# Mutating a minibinder against a Roseomonas acetyltransferase

The target is aminoalkylphosphonic acid N-acetyltransferase from Roseomonas sp. TAS13, possibly a single domain of it.

Target sequence: MIKRQGQVLGVMAMNQSPMLHRPTPDARITSLVVDEGARGRGIGRRLVDAALDTARGWGCGRLELTTRLGRDDAHAFYRALGFENSSIRFHRVLS

Starting design: PEEEEEREFERALRALTPILARYLRRNRPDPGGRAEVYPFPIESPGGRKYLFALFRADASSPVDPEFERLLEAALRLLERFRR

Backbone model:
Amino acid sequence: MIKRQGQVLGVMAMNQSPMLHRPTPDARITSLVVDEGARGRGIGRRLVDAALDTARGWGCGRLELTTRLGRDDAHAFYRALGFENSSIRFHRVLS
Amino acid sequence: PEEEEEREFERALRALTPILARYLRRNRPDPGGRAEVYPFPIESPGGRKYLFALFRADASSPVDPEFERLLEAALRLLERFRR
């Protein structure tokens, strides 16, 4: 891992989140970034596929993606991957 | 103390992603490279599971040394919390 070959064109971070009201935890993709010049090559789908495989291995019942309100093409991309827009989150920085 | 350690770990992991995102926006990749996903599962001190995954376009191309330094610094921060 320390030595790398090739160029990083995308990066994804995900966590497992226990749910009090459900028998299974959720998996949450907290970051998904794909190089703008490399869009349209299935990179996001490849990263989401890895997330799905991992989330299944964790025993998760669903996978969610947190994103900011944005352009329609970003939402269309996520819907093509099988995601549905279900909520908007608010937060306040404490320091 | 375990909750504070868990929060420090999560903050470090969140810091890693913007570093990589800035690097990607500044450095255009080689469009002709082979593409692979490299998953890096990580477990926090409290046992919470994380996945950090990279997509690389050309596994035979050299990696930008500045990107490597940034990634190594971020990973060293995260390793302070490994079990």

The structures and binding outcomes described here come from computer prediction, not from measurement.

The binder has 83 residues, with two helices and two strands. Its second strand pairs with a target strand, forming backbone hydrogen bonds along the stretch from target Q7 to Q16. On one face, binder L51 and F55 reach the target helix that carries L47 and W58. On the other, binder F52 and L54 meet target V11, while the first helix lies against target S31 and V33.

Each trial mutates the template, meaning the best design so far, and is compared with it. Mutations always refer to the binder.

## Trial 1: A57S and E72D

Binder A57, on the second strand, pairs with target Q7 and rests on L9. E72, in the second helix, has no lasting contact. These mutations are expected to leave the complex about as strong as before, so the template stays. S57 keeps alanine's contacts and adds a backbone bond to target G6, without evident benefit, while D72 stays off the interface.

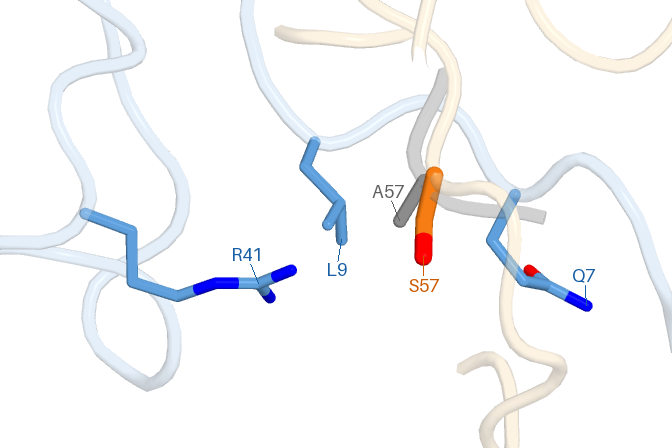
A57S near target Q7, L9 and R41, with the old side chain gray, the new one orange and target residues blue. Dashes in these pictures mark polar contacts in a single prediction; the discussion ignores those that don't recur across predictions.

## Trial 2: E36P, K49L, L54F and A59M

Binder E36 grazes target R46, and A59 grazes Q5. On the second strand, K49 lies against target Q16 and W58, and L54 against V8 and V11. The variant likely ranks below the template, and no reliable binding pose emerges. Proline lacks a backbone NH and may disturb the first strand, or phenylalanine may crowd the target's valines.

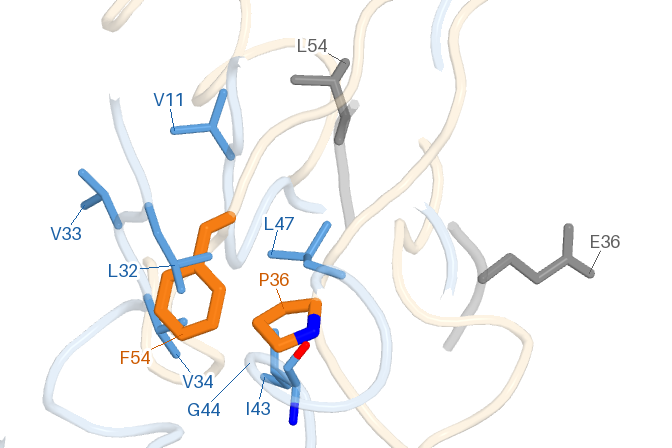
L54F and E36P laid onto the earlier pose, with target V11, V33, I43 and L47.

## Trial 3: F40L, L54F, F55L and L75R

Binder F55 sits against target L9, G10, I43, R46 and L47, beside L54 on V8 and V11. F40 and L75 make no stable contact. Following these mutations, the binder is predicted to bind more weakly, and its placement becomes uncertain. Leucine may underfill the hydrophobic patch that F55 covers, although L54F is again a suspect.

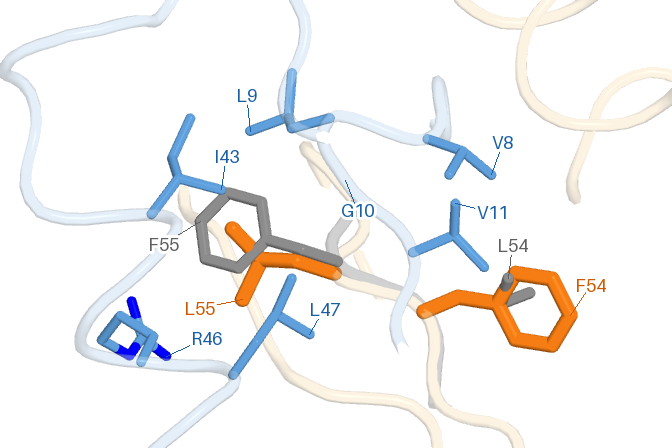
F55L and L54F with target V8, L9, V11, I43 and L47.

## Trial 4: A21K and D30Q

Binder A21, in the first helix, touches target V33, while loop residue D30 has no regular partner. With these mutations, the modelled binder holds the target about as before, and the template is kept. K21 still meets target V33, and Q30 finds no partner. Lysine's hydrocarbon stem can probably stand in for alanine while its charge reaches water.

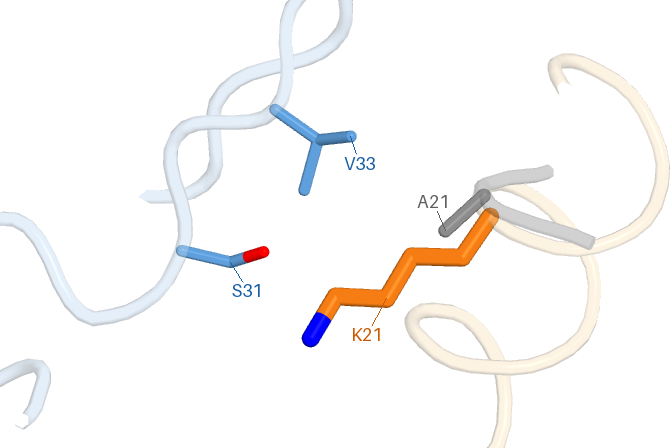
A21K beside target S31 and V33.

## Trial 5: L20S, V37I, F55N and E72K

Binder L20 contacts target V11, V37 contacts R46 and L47, and F55 covers the patch around I43. E72 is off the interface. Introducing these mutations decreases predicted affinity and leaves no dependable pose. Serine and asparagine put small polar groups where hydrophobic ones met the target, a plausible cost, though neither is tested alone.

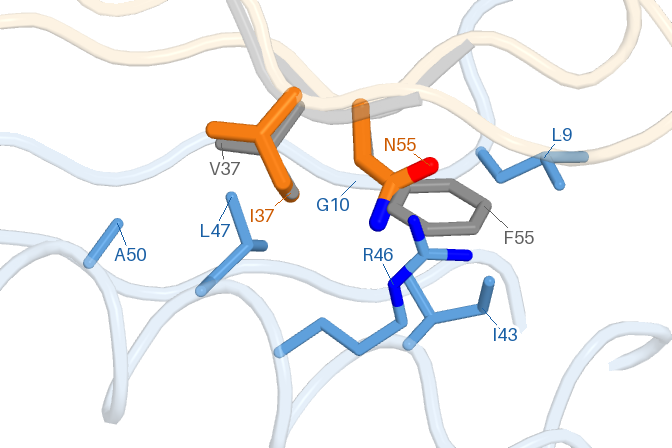
F55N and V37I with target L9, I43, R46 and L47.

## Trial 6: A35E, E36V, A53Y and L75Y

Binder A35 and E36, on the first strand, only brush target R46. A53 pairs with the backbone of target M12, and L75 has no persistent contact. Computed affinity is reduced, and the variant cannot be placed with confidence. Tyrosine at 53 may be too large for the middle of the paired strand and could force the backbones apart.

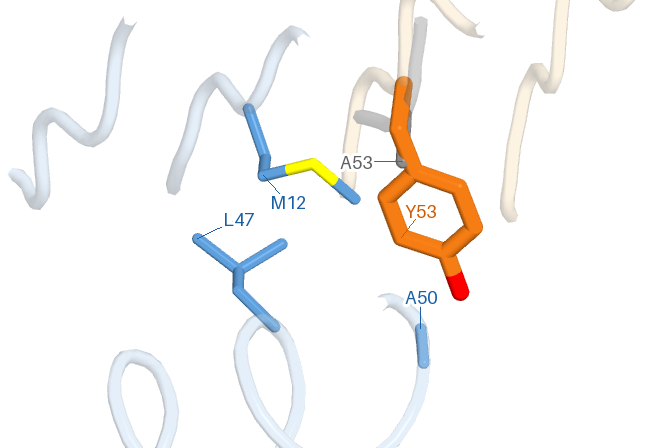
A53Y with target M12, L47 and A50.

## Trial 7: F40L and Y50R

Binder Y50 lies against target N15, whereas F40 has no lasting hold on the target. The pair is expected to weaken the complex, and no convincing pose results. Flexible, charged arginine may be a poor substitute for a flat ring on target N15, but an effect of F40L is also possible.

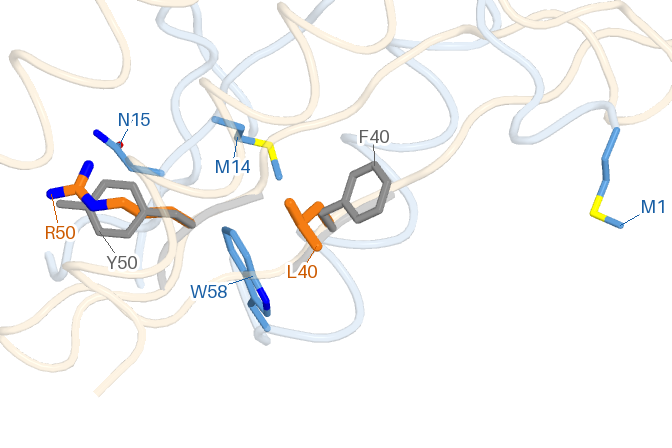
Y50R and F40L with target M1, M14, N15 and W58.

## Trial 8: K49V and F52H

Binder K49 pairs with target Q16 and leans on W58, and F52 covers target V11. This variant likely ranks below the template, with its position unresolved. Histidine keeps a ring but is more polar, which may suit target V11 less well. Valine might also fit poorly near the strand's end.

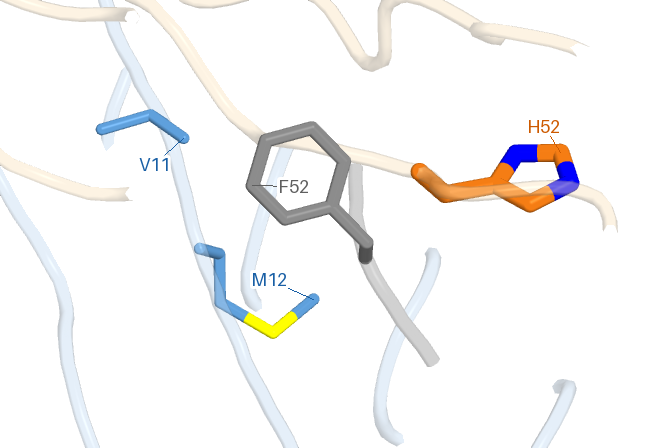
F52H laid onto the earlier pose, beside target V11 and M12.

## Trial 9: A35F, F40Y, L51I and L75E

Binder L51 nestles among target M12, M14, T54 and W58. A35 skims target R46, while F40 and L75 have no steady partners. The mutant is predicted to bind more weakly and has no well-defined pose. Isoleucine branches closer to the backbone than leucine and may fit this recess less well. Glutamate at 75 could also unsettle the binder's own fold.

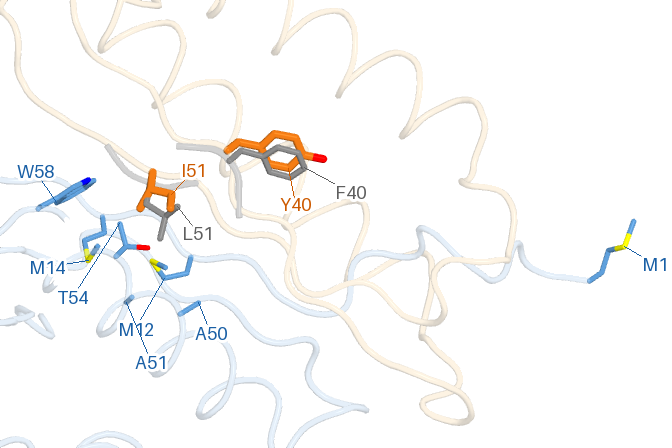
L51I and F40Y with target M12, M14, T54 and W58.

## Trial 10: F52V, L54G, R56K and E68Y

Binder F52 and L54 together cover target V8 and V11. R56 lies along target R4 and Q5, bonding to the Q5 backbone, and E68 is off the interface. The modelled binder holds the target more loosely, without a trustworthy pose. Valine and glycine remove much hydrophobic surface, and glycine loosens strands, so packing and pairing may both suffer.

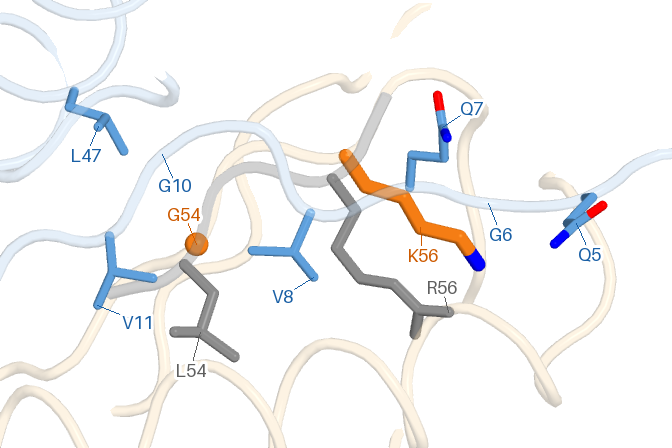
R56K and L54G with target Q5, Q7, V8 and V11.

## Trial 11: F40A and A59V

Binder F40, on the first strand, has no stable contact, and A59, in the loop after the second strand, just reaches target Q5. Introducing both mutations greatly increases predicted affinity, and this variant becomes the template.

V59 now lies against target Q7 and L9, while A57 gives up its L9 contact. A40 only grazes target I2. Elsewhere, binder L24 gains target V33 and D35, and the R25 backbone bonds to D35. Valine plausibly supplies a better hydrophobic cover for target L9, but removing the bulky F40 may also help the binder settle. The two effects cannot be separated here.

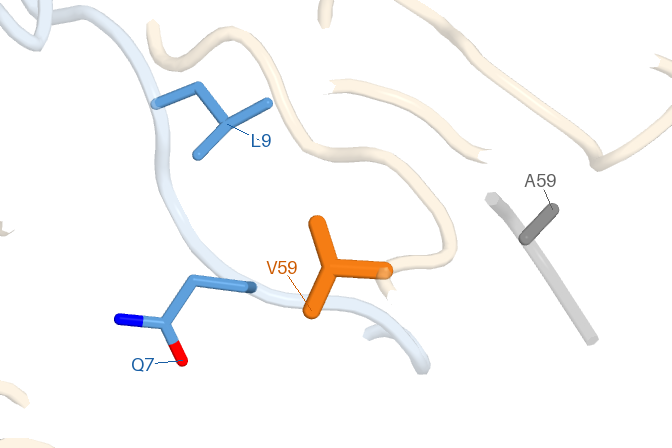
A59V with target Q7 and L9, the old binder laid onto the new pose.

## Trial 12: L13F, N27H, K49P and S60G

Binder L13, in the first helix, and S60, in a loop, make no lasting contact. N27 bonds through its backbone to target D35 and A38, and K49 meets Q16 and W58. Computed affinity is greatly improved, and all four mutations pass into the template.

F13 reaches target A13. H27 retains the backbone bonds and adds packing against target Q7 and L9. P49 preserves lysine's contacts, including the backbone bond to target Q16, which proline can accept through its carbonyl. G60 has no partner, but nearby V63 now meets target G6 and the D64 backbone bonds to Q7. Binder L20 loses target V11.

The new rings probably extend the buried surface, while proline may stiffen the strand's start and glycine may ease the loop. No single mutation can take the credit.

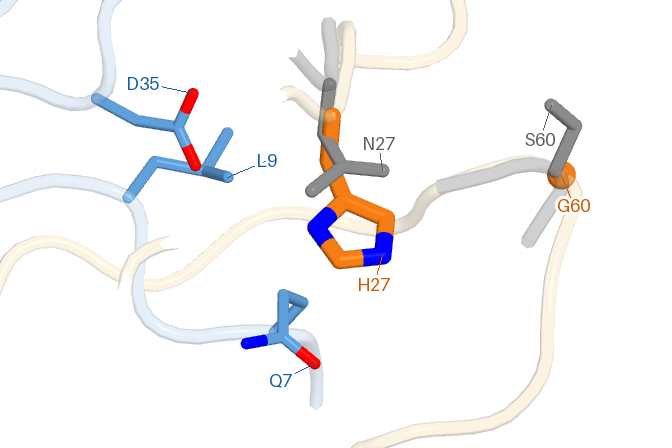
N27H and S60G with target Q7, L9 and D35.

## Trial 13: R28I and F55Y

Binder R28 rests on target G37, near the like-charged R41, and F55 contacts target G10, I43, R46 and L47. The pair is expected to weaken the complex. Y55 keeps those contacts and adds target L9. I28 turns to target Q7 and L9, while H27 loses both, along with its bond to D35. Isoleucine may displace H27, or tyrosine's hydroxyl may be costly in a hydrophobic patch.

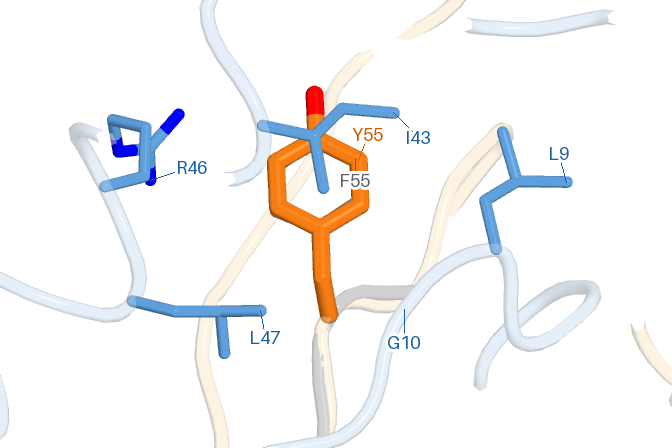
F55Y with target L9, G10, I43, R46 and L47.

## Trial 14: I19L and P39E

Neither binder I19, in the first helix, nor P39, in the first strand, touches the target consistently. The variant likely ranks far below the template. L19 stays off the interface, and E39 only brushes target A50 and T54. Farther away, binder L24 loses target V33, and R25 and R26 lose their backbone bonds to D35. The mutated residues' contacts explain little, so a change in the binder's shape may be responsible.

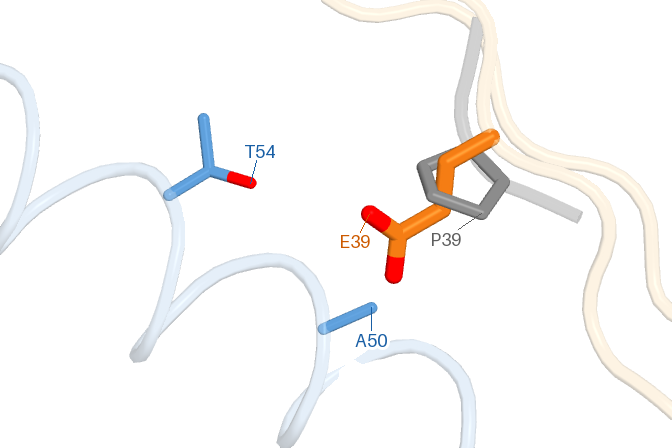
P39E near target A50 and T54.

## Trial 15: L24G, R28F, E36Q and F52I

Binder L24 fits among target V8, L9, V33 and D35. R28 touches target G37, E36 skims R46, and F52 covers V11. The mutant is predicted to bind far more weakly, and its pose shifts.

G24 and F28 have no stable contacts, I52 only grazes the target strand, and Q36 still skims target R46. Binder H27 and P29 both leave target L9. Deleting leucine's side chain probably removes an anchor for the loop, perhaps compounded by losing the ring at 52.

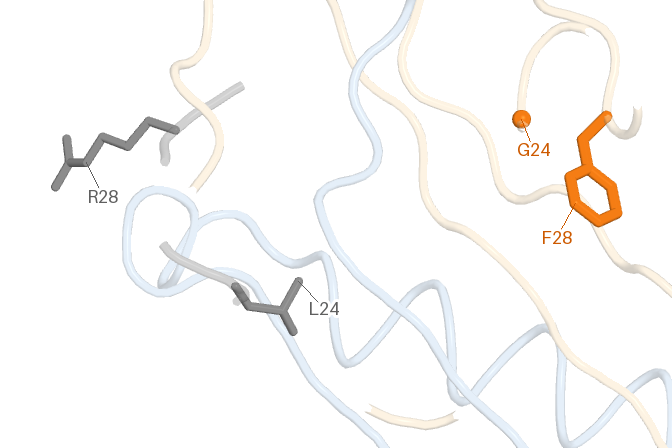
L24G and R28F, with the old binder laid onto the new pose and no target residue near enough to draw.

## Trial 16: R28K, R48K, V63I and D64E

Binder R28 touches target G37, and R48 brushes Q16 and P18. V63 rests on target G6, and the D64 backbone bonds to Q7. The modelled binder holds the target more loosely after these swaps. K28 loses target G37 yet stays near the positive R41, and K48 makes no steady contact. I63 moves to target Q7, which E64 now only grazes. Even conservative changes alter shape, and small losses may add up.

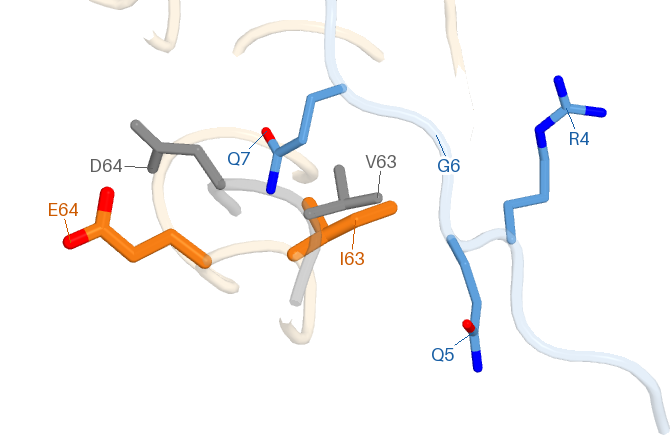
V63I and D64E with target R4, Q5, G6 and Q7.

## Trial 17: P29V and F52W

Binder P29 tucks against target L9, A38 and R41, and F52 lies on V11. Introducing this pair decreases predicted affinity. V29 loses its grip, W52 moves to target A13, and the R25 backbone bond to target D35 disappears. Proline may hold the loop in a useful shape, and tryptophan may be too large to sit on V11.

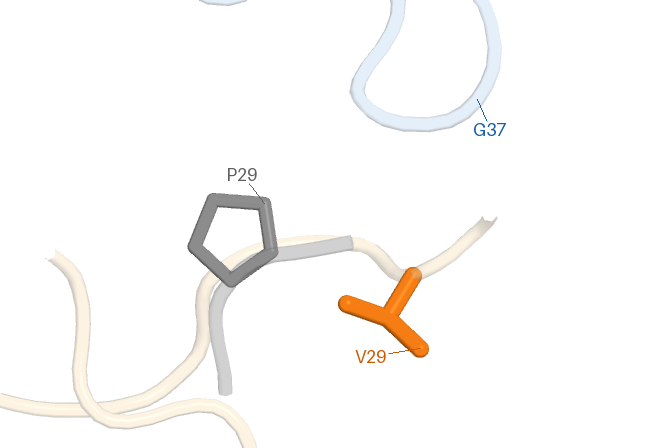
P29V near target G37, with the old binder laid onto the new pose.

## Trial 18: R26M, R34L, A40Y and L51I

Binder R26 forms a salt bridge with target E36 and a backbone bond to D35, and R34 hydrogen-bonds to Q5. A40 has no steady partner, while L51 fills the recess by target M12 and W58. Computed affinity is reduced. M26 merely lies against target E36 and G37, and L34 against R4. Y40 gains nothing, and I51 loses target M12. Lost polar bonds and a looser fit at 51 may both contribute.

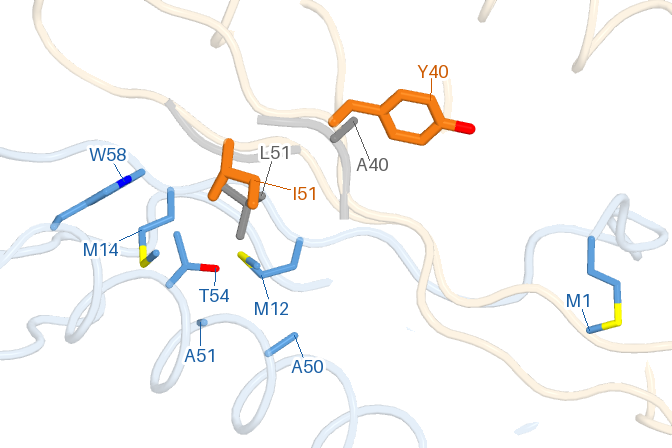
L51I and A40Y with target M12, M14, T54 and W58.

## The final design

The best design comes from trial 12 and carries L13F, N27H, F40A, K49P, A59V and S60G. It is predicted to bind far better than the start, with a confidently modelled interface.

Final sequence: PEEEEEREFERAFRALTPILARYLRRHRPDPGGRAEVYPAPIESPGGRPYLFALFRADVGSPVDPEFERLLEAALRLLERFRR

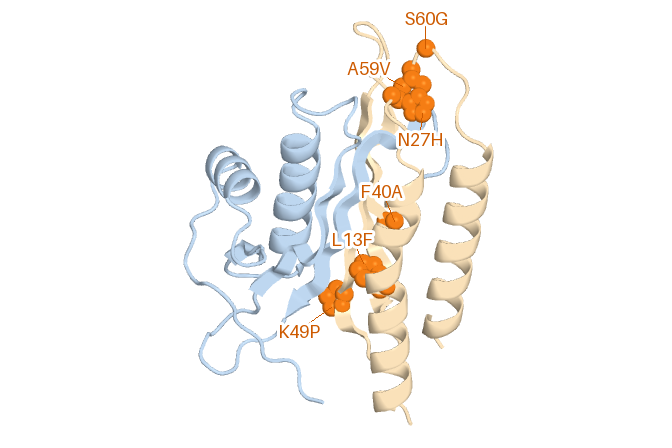
The final complex, with the target pale blue, the binder pale orange and side chains that differ from the start as orange spheres.

## What this target wants from a binder

The predictions favor a strand that pairs along target Q7 to Q16, with closely fitted side chains on both faces. On the binder, that means L51 by target M12 and W58, a small residue at 53, F55 by I43 and L47, and F52 and L54 over V11.

They also favor enclosing target Q7 and L9 with compact side chains such as binder H27 and V59, supported by L24 and P29. That first loop offers backbone bonds to target D35 and a positive R26 to E36. The best design also has a ring at 13, alanine at 40, proline at 49 and glycine at 60.

Because mutations come in groups, these preferences remain inferences. The predictions argue against shrinking the hydrophobic anchors or making them polar, crowding the paired strand, and replacing the prolines at 29 and 39.